# Changing an antibody against a Microbacteriaceae helix-turn-helix protein

The surface this antibody Fv covers is mostly helical and rich in charge. On the target, a helix-turn-helix protein from Microbacteriaceae, arginines and acidic side chains lie among small hydrophobic patches.

Target sequence: MVLVRQEIGDVLRDFRLQKGRTLRQVAGDASVALGYLSEVERGQKEASSEILAAVADALGTPLSIIMSEVSGRLAVMEGIDRVTGDSVPDTVPADLVAGFDAGLVRR

Starting Fv: VH: QVQLQESGPGLVQPSQSLSITCTVSGFSKAYYKLHWVRQSPGKGLEWLGVIRVGLLKTYNAAFISRLSISKDNSKSQVFFKMNSLQTNDTAIYFCVRLASRNSDQSYWGQGTLVTVSA VL: DVLMTQTPLSLPVSLGDQASISCRSSQTLQEDDDYDALEWYLQKPGQSPKLLIYKASNRASGVPDRFSGSGSGTDFTLKISRVEAADLGVYYCFQTLYQPYTFGGGTKLEIK

Structure prediction before any mutation:
Amino acid sequence: MVLVRQEIGDVLRDFRLQKGRTLRQVAGDASVALGYLSEVERGQKEASSEILAAVADALGTPLSIIMSEVSGRLAVMEGIDRVTGDSVPDTVPADLVAGFDAGLVRR
Amino acid sequence: QVQLQESGPGLVQPSQSLSITCTVSGFSKAYYKLHWVRQSPGKGLEWLGVIRVGLLKTYNAAFISRLSISKDNSKSQVFFKMNSLQTNDTAIYFCVRLASRNSDQSYWGQGTLVTVSA
Amino acid sequence: DVLMTQTPLSLPVSLGDQASISCRSSQTLQEDDDYDALEWYLQKPGQSPKLLIYKASNRASGVPDRFSGSGSGTDFTLKISRVEAADLGVYYCFQTLYQPYTFGGGTKLEIK
């Protein structure tokens, strides 16, 4: 069985590491407790829609890009070949992902 | 048995492109993040980039203009391409599964030597 | 990029000695209150690096208990309580908190 909270947590950590941000910095910017965000990243807590949005904003990454990566992970785990025109590019430079032009990276 | 195996060209001339294939076995078909690392006498070990379970990739900024990583989950293969090679790109290239939040194991391929020589 | 500085560059020992290798990072590697994103690897001649320690102090599966990691923040130490011939090679520290991930320059453990 797929635990969506585990996949979401791993993806959030991946984006945080890509951005060179510490857990403390992101928790502070999202106004959540450090221990809570740690548990979210480890898949031990469910984050509400509001918390996911706040964390995405703190990461400077559109929630849609985060959820697209989650969707891709779930598709892999489910054995689904995604043949649609998914246009998520190679990892973009910081100037494309760090919140400057969030609309460039779409499904 | 978990295995990573690199397959590369050995010798490459300057200004040409390098392509290396990493074949993955013993893991879940596509559920892994795969990193690329090289080792050279001049720079030691250098992390080059990662392709994640979905399509998200990150490249070392020093290489981003000439590096591409991709994968074919149906073949359990990850592809590494680097353009515009020079002699200082001579190194052993590894594909690597690093330890994770729930894993105490790191798996390295045997490495493939790439020599860039006129 | 996070600079990882290892000392010493070469560490000659006799079999049975204790050995101590230092790694210092230019930025804190503490990811949260529970651990630091620091790994230690051993590369024997002609082989790929092999993981010894992750999270600064946790031994990887199959690693003998004579290996121990300690430290936090920016200063880390790998200790080998009784060096055996199988322990000879180059040791690397490696940080996985900031991309690009970076390695230390290596410490060669060799017999006097």
């Amino acid at each position: 069985m797929v635990l969506v909270r585990q996949e979401i947590g791993d993806v959030l950590r991946d984006f945080r590491l890509q951005k060179g941000r510490t857990l403390r910095q992101v928790a502070g910017d999202a106004s959540v407790a450090l221990g809570y965000l740690s548990e979210v990243e480890r898949g031990q807590k469910e984050a509400s829609s509001e918390i996911l949005a706040a964390v995405a904003d703190a990461l400077g990454t559109p929630l849609s890009i985060i959820m697209s990566e989650v969707s891709g992970r779930l598709a892999v785990m489910e054995g689904i070949d995604r043949v649609t025109g998914d246009s998520v590019p190679d990892t973009v430079p910081a100037d494309l992902v760090a919140g400057f032009d969030a609309g460039l990276v779409r499904r | 048995q978990v295995q990573l195996q690199e397959s590369g060209p050995g010798l490459v001339q300057p200004s040409q492109s390098l392509s290396i294939t990493c074949t993955v076995s013993g893991f879940s078909k596509a559920y892994y993040k795969l990193h690329w690392v090289r080792q050279s006498p001049g720079k030691g070990l250098e992390w080059l980039g990662v392709i994640r379970v979905g399509l998200l990739k990150t490249y070392n900024a020093a290489f981003i203009s000439r590096l591409s990583i991709s994968k074919d989950n149906s073949k359990s293969q990850v592809f590494f391409k680097m353009n515009s090679l020079q002699t200082n790109d001579t190194a052993i290239y590894f594909c690597v599964r690093l330890a994770s939040r729930n894993s105490d194991q790191s798996y390295w391929g045997q490495g493939t030597l790439v020599t860039v020589s006129a | 990029d996070v600079l990882m500085t290892q000392t010493p560059l070469s560490l000659p020992v006799s079999l049975g000695d204790q050995a101590s290798i230092s790694c210092r990072s230019s930025q804190t590697l503490q990811e949260d209150d529970d651990y630091d994103a620091l790994e230690w690897y051993l590369q024997k001649p002609g082989q790929s690096p092999k993981l010894l320690i992750y999270k600064a102090s946790n031994r990887a599966s199959g690693v003998p208990d004579r290996f121990s990691g300690s430290g936090s923040g920016t200063d880390f130490t790998l200790k080998i309580s009784r060096v055996e011939a199988a322990d000879l090679g180059v040791y690397y520290c490696f940080q996985t908190l900031y991309q690009p991930y970076t390695f230390g320059g290596g410490t060669k453990l060799e017999i006097k």

HC and LC mark the antibody's heavy and light chains, each numbered sequentially. Nothing here is measured: all structures and all effects on binding are computed predictions. Each design modifies the working design, the best one so far.

## Design 1: LC Tyr35His

LC Tyr35, in CDR-L1, hydrogen bonds to target Arg13. The histidine variant is predicted to bind worse. It has no reliable pose, so the idea that the shorter ring falls short of Arg13 remains a guess.

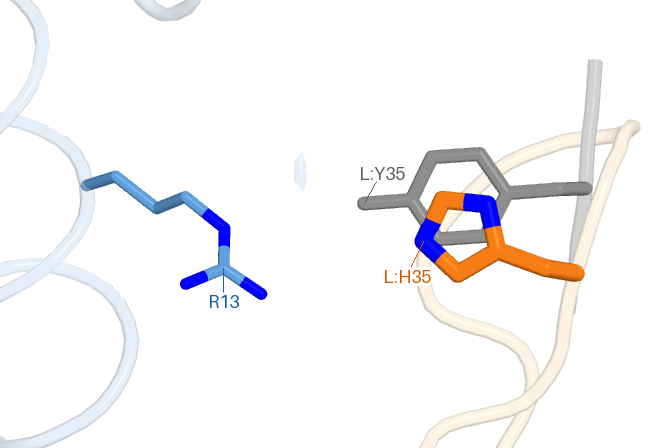
LC Tyr35His near target Arg13, with the old side chain gray, the new one orange and the target blue. In every panel, a dashed line is a polar contact in that particular model; the text follows the consensus of the predictions, so the two can differ.

## Design 2: HC Leu55Ile, Thr58Leu, Arg101Tyr; LC Asp32Pro

HC Leu55 and Thr58 meet target Glu69 and Gln18, while HC Arg101 and LC Asp32 form salt bridges with target Asp10 and Arg42. Predicted affinity worsens. Removing two charge pairs may hurt, but the pose is uncertain and no single change can be blamed.

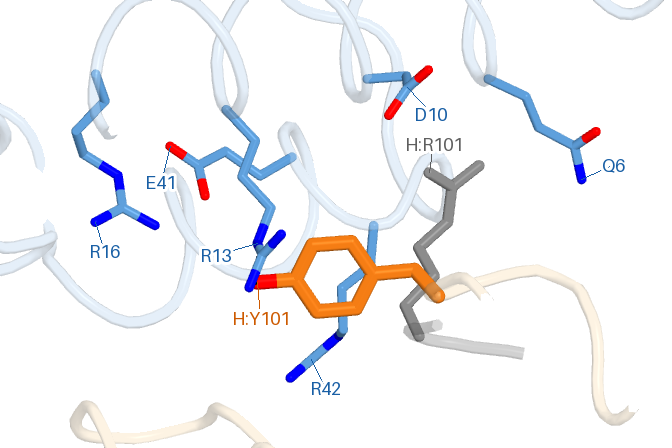
HC Arg101Tyr with target residues including Gln6, Asp10 and Arg42.

## Design 3: HC Leu55Val

In CDR-H2, HC Leu55 makes a backbone hydrogen bond to target Glu69. With valine, modelled binding drops. Valine offers the same backbone groups, and without a dependable pose the loss is unexplained.

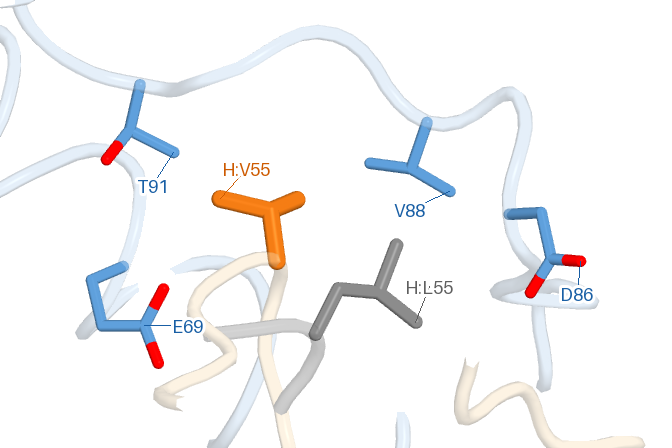
HC Leu55Val with target Glu69, Asp86, Val88 and Thr91.

## Design 4: HC Tyr31Pro

HC Tyr31, in CDR-H1, hydrogen bonds to target Glu7 and rests against Arg73 and Met77. Proline leaves predicted affinity below the working design's. Its placement is unresolved, though losing both hydroxyl and aromatic ring is a plausible cost.

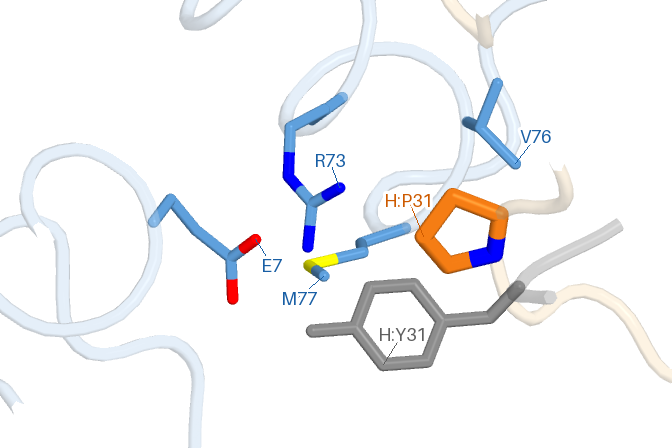
HC Tyr31Pro with target Glu7, Arg73, Val76 and Met77.

## Design 5: HC Thr58Glu

HC Thr58, in CDR-H2, lies against target Gln18. With glutamate installed, the Fv is expected to be an inferior binder. No trustworthy pose emerges, but the site may prefer threonine's small, polar side chain.

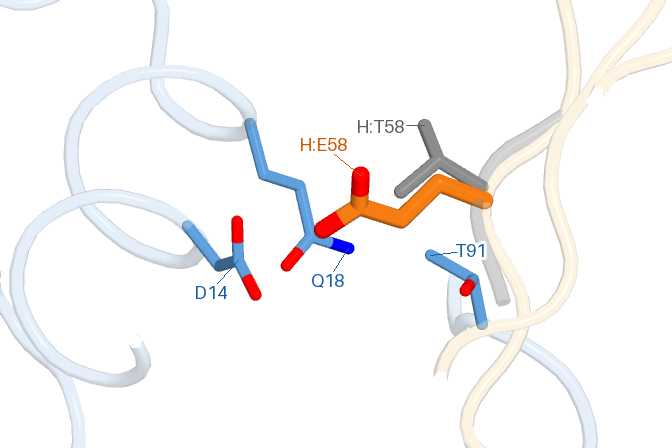
HC Thr58Glu laid onto the earlier pose, with target Asp14, Gln18 and Thr91.

## Design 6: HC Tyr31Trp

Tryptophan replaces the HC tyrosine that touches target Glu7, Arg73 and Met77. This variant probably binds worse, according to the model. Its contacts are uncertain, but the result suggests that an aromatic ring alone is not enough.

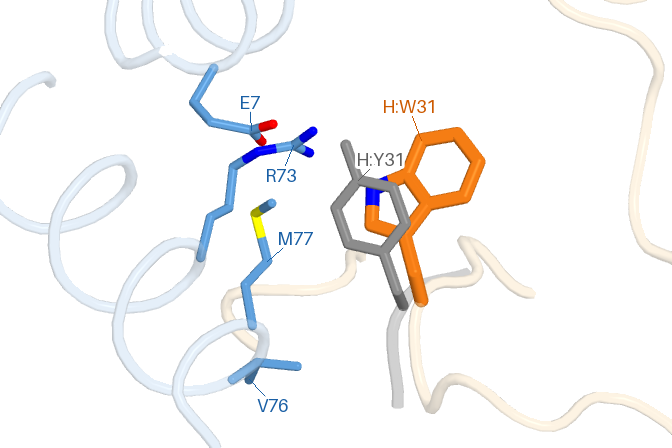
HC Tyr31Trp laid onto the earlier pose, with target Glu7, Arg73 and Met77.

## Design 7: LC Tyr98Met

LC Tyr98, in CDR-L3, sits on a target loop at Gly20 and Thr22. Predicted affinity improves greatly with methionine, and this becomes the working design.

Methionine keeps the Gly20 contact as the pose shifts. LC Gln30 gains hydrogen bonds to target Arg24 and LC Glu31 reaches target Leu23, while LC Asp32 and Tyr35 lose their links to target Arg42 and Arg13. A slimmer, flexible side chain may let the light chain settle more comfortably.

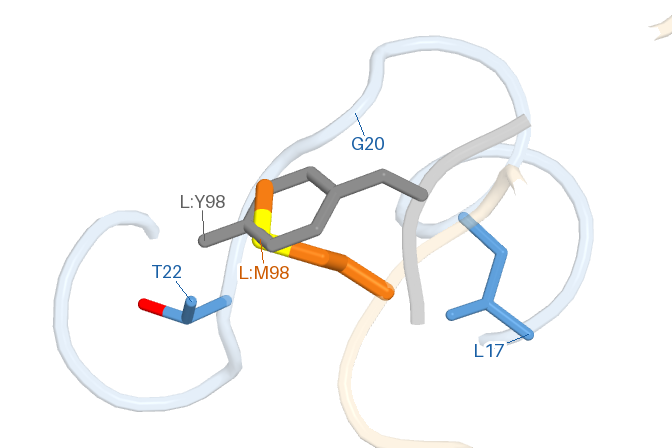
LC Tyr98Met with target Leu17, Gly20 and Thr22.

## Design 8: LC Gln30Tyr, Glu31Met, Asp33Trp, Pro100Tyr

LC Gln30 and Asp33 engage target Arg24, LC Glu31 pairs with target Arg13 and Arg16, and LC Pro100 has no stable contact. Modelled binding drops sharply.

LC Met31 and Trp33 find target Leu17 and Leu34, but neither tyrosine takes hold. Stripping acids from an arginine-rich surface probably costs more than the packing returns, even though LC Asp32 takes over target Arg13 and Arg16.

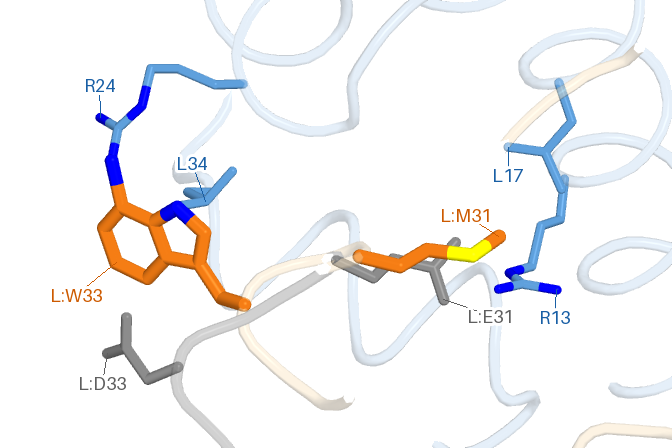
LC Glu31Met and Asp33Trp with target Arg13, Leu17, Arg24 and Leu34, the old binder laid onto the new pose.

## Design 9: HC Leu55Phe, Arg101Lys; LC Thr96Asp, Tyr101Leu

HC Arg101, in CDR-H3, engages target Gln6, Asp10 and Arg42. HC Leu55, LC Thr96 and LC Tyr101 graze target Glu69, Arg13 and Leu17, respectively. Predicted affinity ends far below the working design's.

HC Phe55 reaches target Arg82 and Thr84, but the lysine only brushes Asp10 and Glu41, and both new LC residues lose touch. Several losses may add up in the shifted pose.

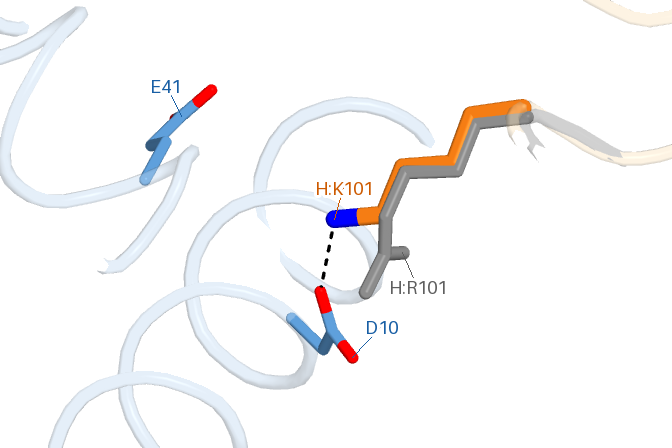
HC Arg101Lys with target Asp10 and Glu41, the old binder laid onto the new pose.

## Design 10: LC Tyr101Ala

LC Tyr101, in CDR-L3, makes only glancing contact with target Leu17. With alanine installed, the model expects a far inferior binder. The Fv moves, breaking LC Gln30's bonds to target Arg24 and switching HC Arg101's salt bridge from target Asp10 to Glu41. The ring may support the binding loops from within.

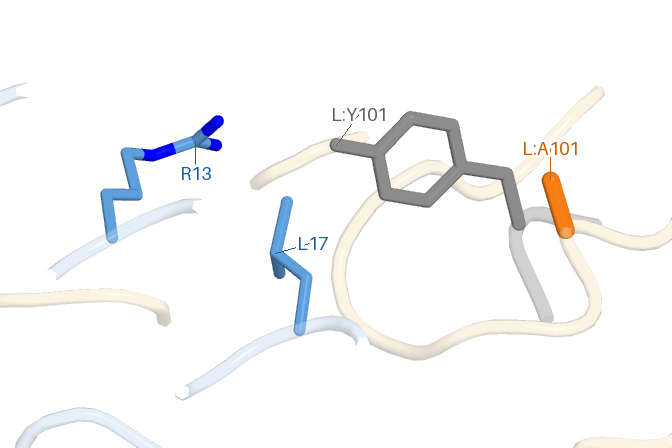
LC Tyr101Ala with target Arg13 and Leu17.

## Design 11: HC Tyr31Gly, Val53Gly; LC Thr96Ser, Pro100Tyr

HC Tyr31 and Val53 together cover target Glu7, Arg73, Val76 and Met77. LC Thr96 skims target Arg13, and LC Pro100 has no lasting partner. The variant is predicted to bind much worse.

In a shifted pose, HC Gly31 and LC Tyr100 hold nothing, and the other two new residues touch only lightly. Lost heavy-chain packing is a likely contributor.

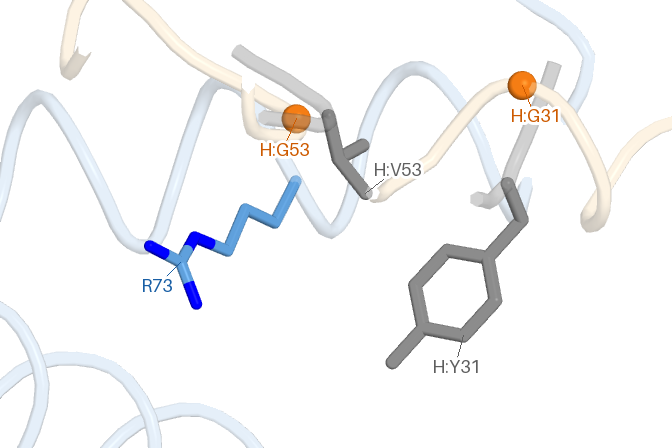
HC Tyr31Gly and Val53Gly with target Arg73, the old binder laid onto the new pose.

## Design 12: HC Thr58Val

HC Thr58 now just brushes target Gln18, and valine swaps its hydroxyl for a methyl. Computed binding falls steeply. Valine contacts target Gln18 and Leu104, but the Fv shifts and both HC Tyr31 and Val53 lose interactions with target Arg73. The hydroxyl may help position CDR-H2.

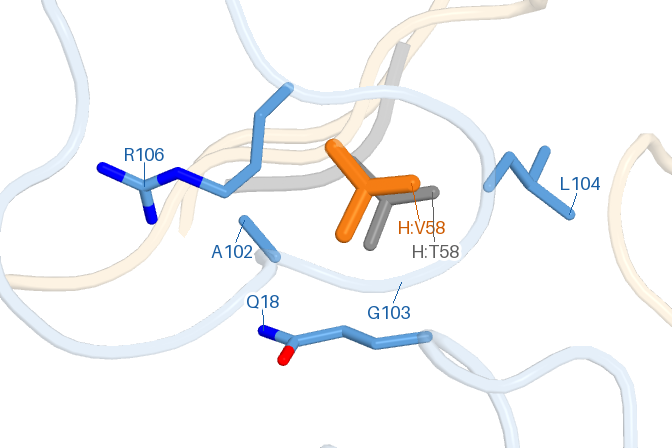
HC Thr58Val with target residues including Gln18 and Leu104.

## Design 13: HC Gly54His

HC Gly54, in CDR-H2, scarcely reaches target Glu69 and Arg73. Predicted affinity improves with histidine, which joins the working design.

The new residue lies against target Glu69 and Gly72, and HC Lys29 picks up target Met77. Because Gly72 has no side chain, it probably leaves room on the helix for the ring.

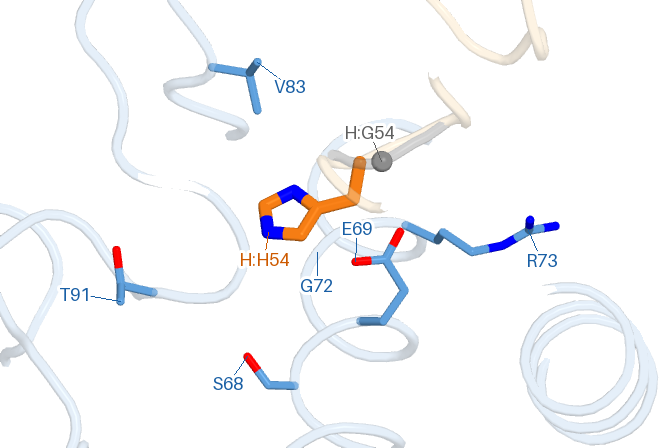
HC Gly54His with target residues including Glu69, Gly72 and Arg73.

## Design 14: HC Arg52Phe, Leu55Val, Arg101Tyr; LC Gln99Thr

HC Arg52 forms a salt bridge with target Asp14. HC Arg101 now pairs with target Glu41, close to the like charges of Arg13 and Arg42. HC Leu55 and LC Gln99 touch target Val83 and Leu17. Modelled binding rises, and all four changes are carried forward.

HC Phe52 still covers target Asp14, and HC Val55 grazes target Glu69. HC Tyr101 and LC Thr99 hydrogen bond to the target backbone at Arg42 and Leu17. These bonds and reduced repulsion may explain the gain, though no change is isolated. HC Leu55Val scored worse alone, so context or its companions may compensate.

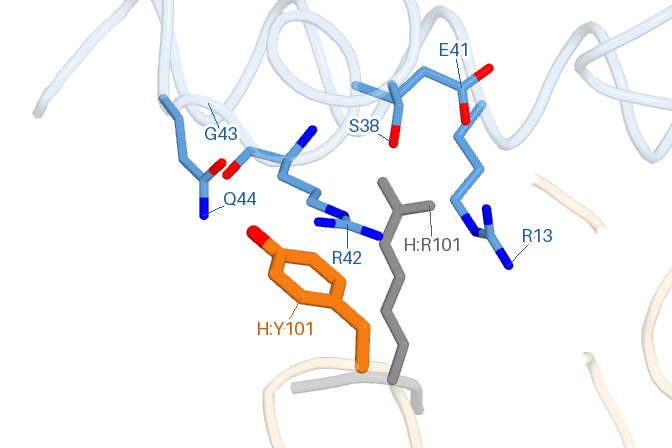
HC Arg101Tyr with target residues including Arg13, Glu41 and Arg42.

## Design 15: HC Tyr59Leu

HC Tyr59, in CDR-H2, has no persistent target contact. Predicted affinity is about retained, and the working design stays. Leucine finds no partner either, which may explain the tolerance.

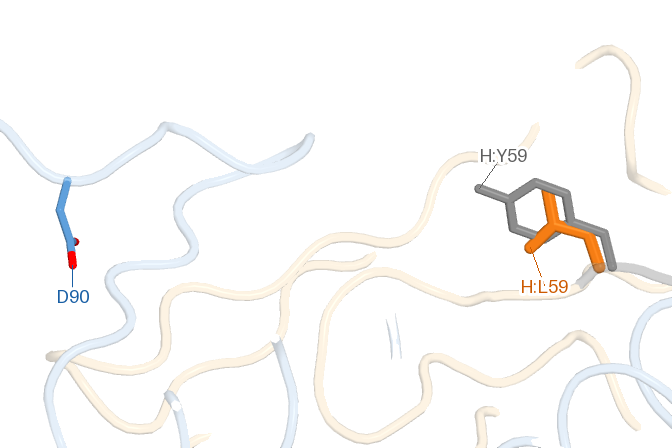
HC Tyr59Leu with target Asp90.

## Design 16: LC Asp34Lys

LC Asp34, in CDR-L1, began paired with target Arg42 but no longer holds it. With lysine installed, the model expects an equivalent binder, and the change is not kept. Lysine comes near Arg42's like charge, perhaps too loosely to matter.

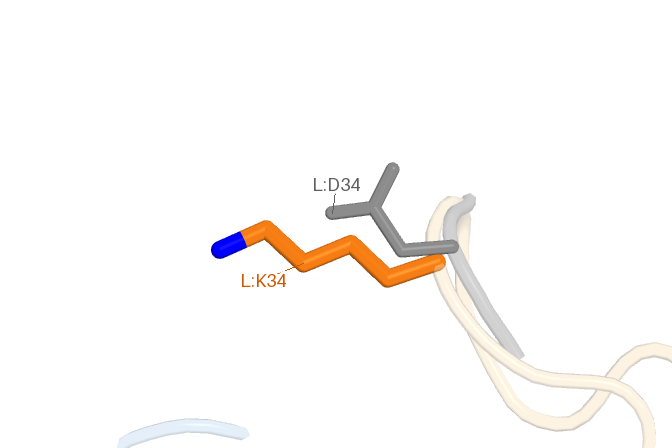
LC Asp34Lys, with no target residue close enough to draw.

## Design 17: HC Lys29Trp, Phe52Pro, Leu56Val, Tyr59Trp

HC Lys29 holds target Met77, HC Phe52 and Leu56 together cover target Asp14, Phe15 and Gln18, and HC Tyr59 is free. The variant is predicted to bind far worse.

HC Val56 stays engaged and Trp59 reaches target Val92, but HC Trp29 and Pro52 make no lasting contact. HC Tyr31 also loses target Glu7 and Val76 as the pose moves. Proline may distort CDR-H2, though its share is unknown.

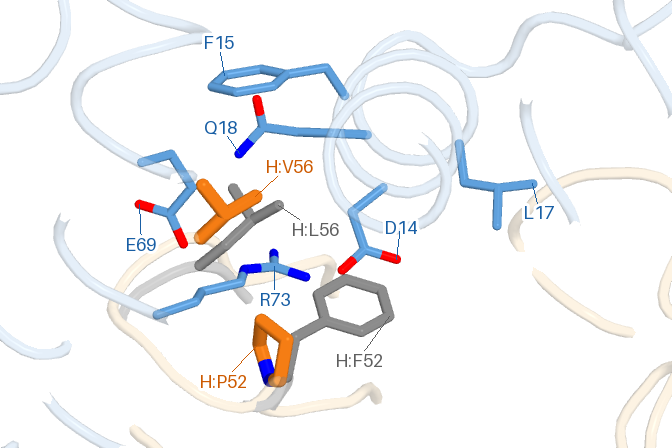
HC Leu56Val and Phe52Pro with target residues including Asp14, Phe15, Gln18 and Glu69.

## Design 18: HC Ala30Gly

HC Ala30, in CDR-H1, lightly touches target Val76. Predicted affinity is roughly maintained, and alanine stays. Glycine skims the same residue, suggesting the methyl adds little, although HC Lys29 lets go of target Met77.

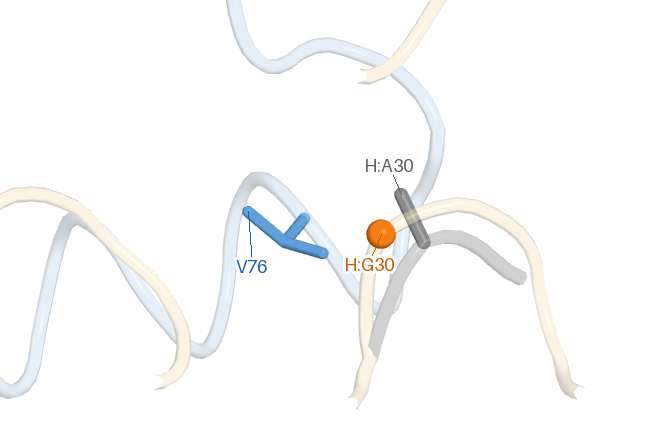
HC Ala30Gly with target Val76.

## The final design

The best overall is design 14, predicted to bind far better than the start. It carries HC Arg52Phe, Gly54His, Leu55Val and Arg101Tyr, plus LC Tyr98Met and Gln99Thr.

Final Fv: VH: QVQLQESGPGLVQPSQSLSITCTVSGFSKAYYKLHWVRQSPGKGLEWLGVIFVHVLKTYNAAFISRLSISKDNSKSQVFFKMNSLQTNDTAIYFCVRLASYNSDQSYWGQGTLVTVSA VL: DVLMTQTPLSLPVSLGDQASISCRSSQTLQEDDDYDALEWYLQKPGQSPKLLIYKASNRASGVPDRFSGSGSGTDFTLKISRVEAADLGVYYCFQTLMTPYTFGGGTKLEIK

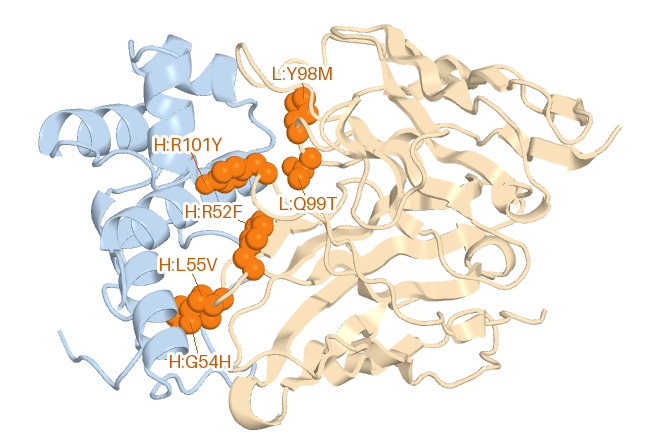
The final complex, with the target pale blue, the binder pale orange and the changed side chains as orange spheres.

## What this target wants

On the light chain, the predictions favor acids at LC 31 and 32, facing target Arg13, Arg16 and Arg42. They also favor flexible methionine over tyrosine at LC 98, beside the target's Gly20 to Thr22 loop.

On the heavy chain, they favor tyrosine at HC 31 for target Glu7, histidine at HC 54 over target Gly72, and small, polar threonine at HC 58 by target Gln18. The best model also pairs HC Lys33 with target Asp10 and Asp14, and packs hydrophobic HC Val53 and Leu56 against the helices. Neutral aromatics at HC 52 and 101, valine at HC 55 and threonine at LC 99 are supported only as a group.

The predictions argue against making CDR-L1 broadly hydrophobic, or swapping packing residues for glycine or proline. They also warn against treating light contact as freedom to change: LC Tyr101 and HC Thr58 hardly touch the target when alanine and valine replace them, yet each change is predicted to cost a great deal of affinity.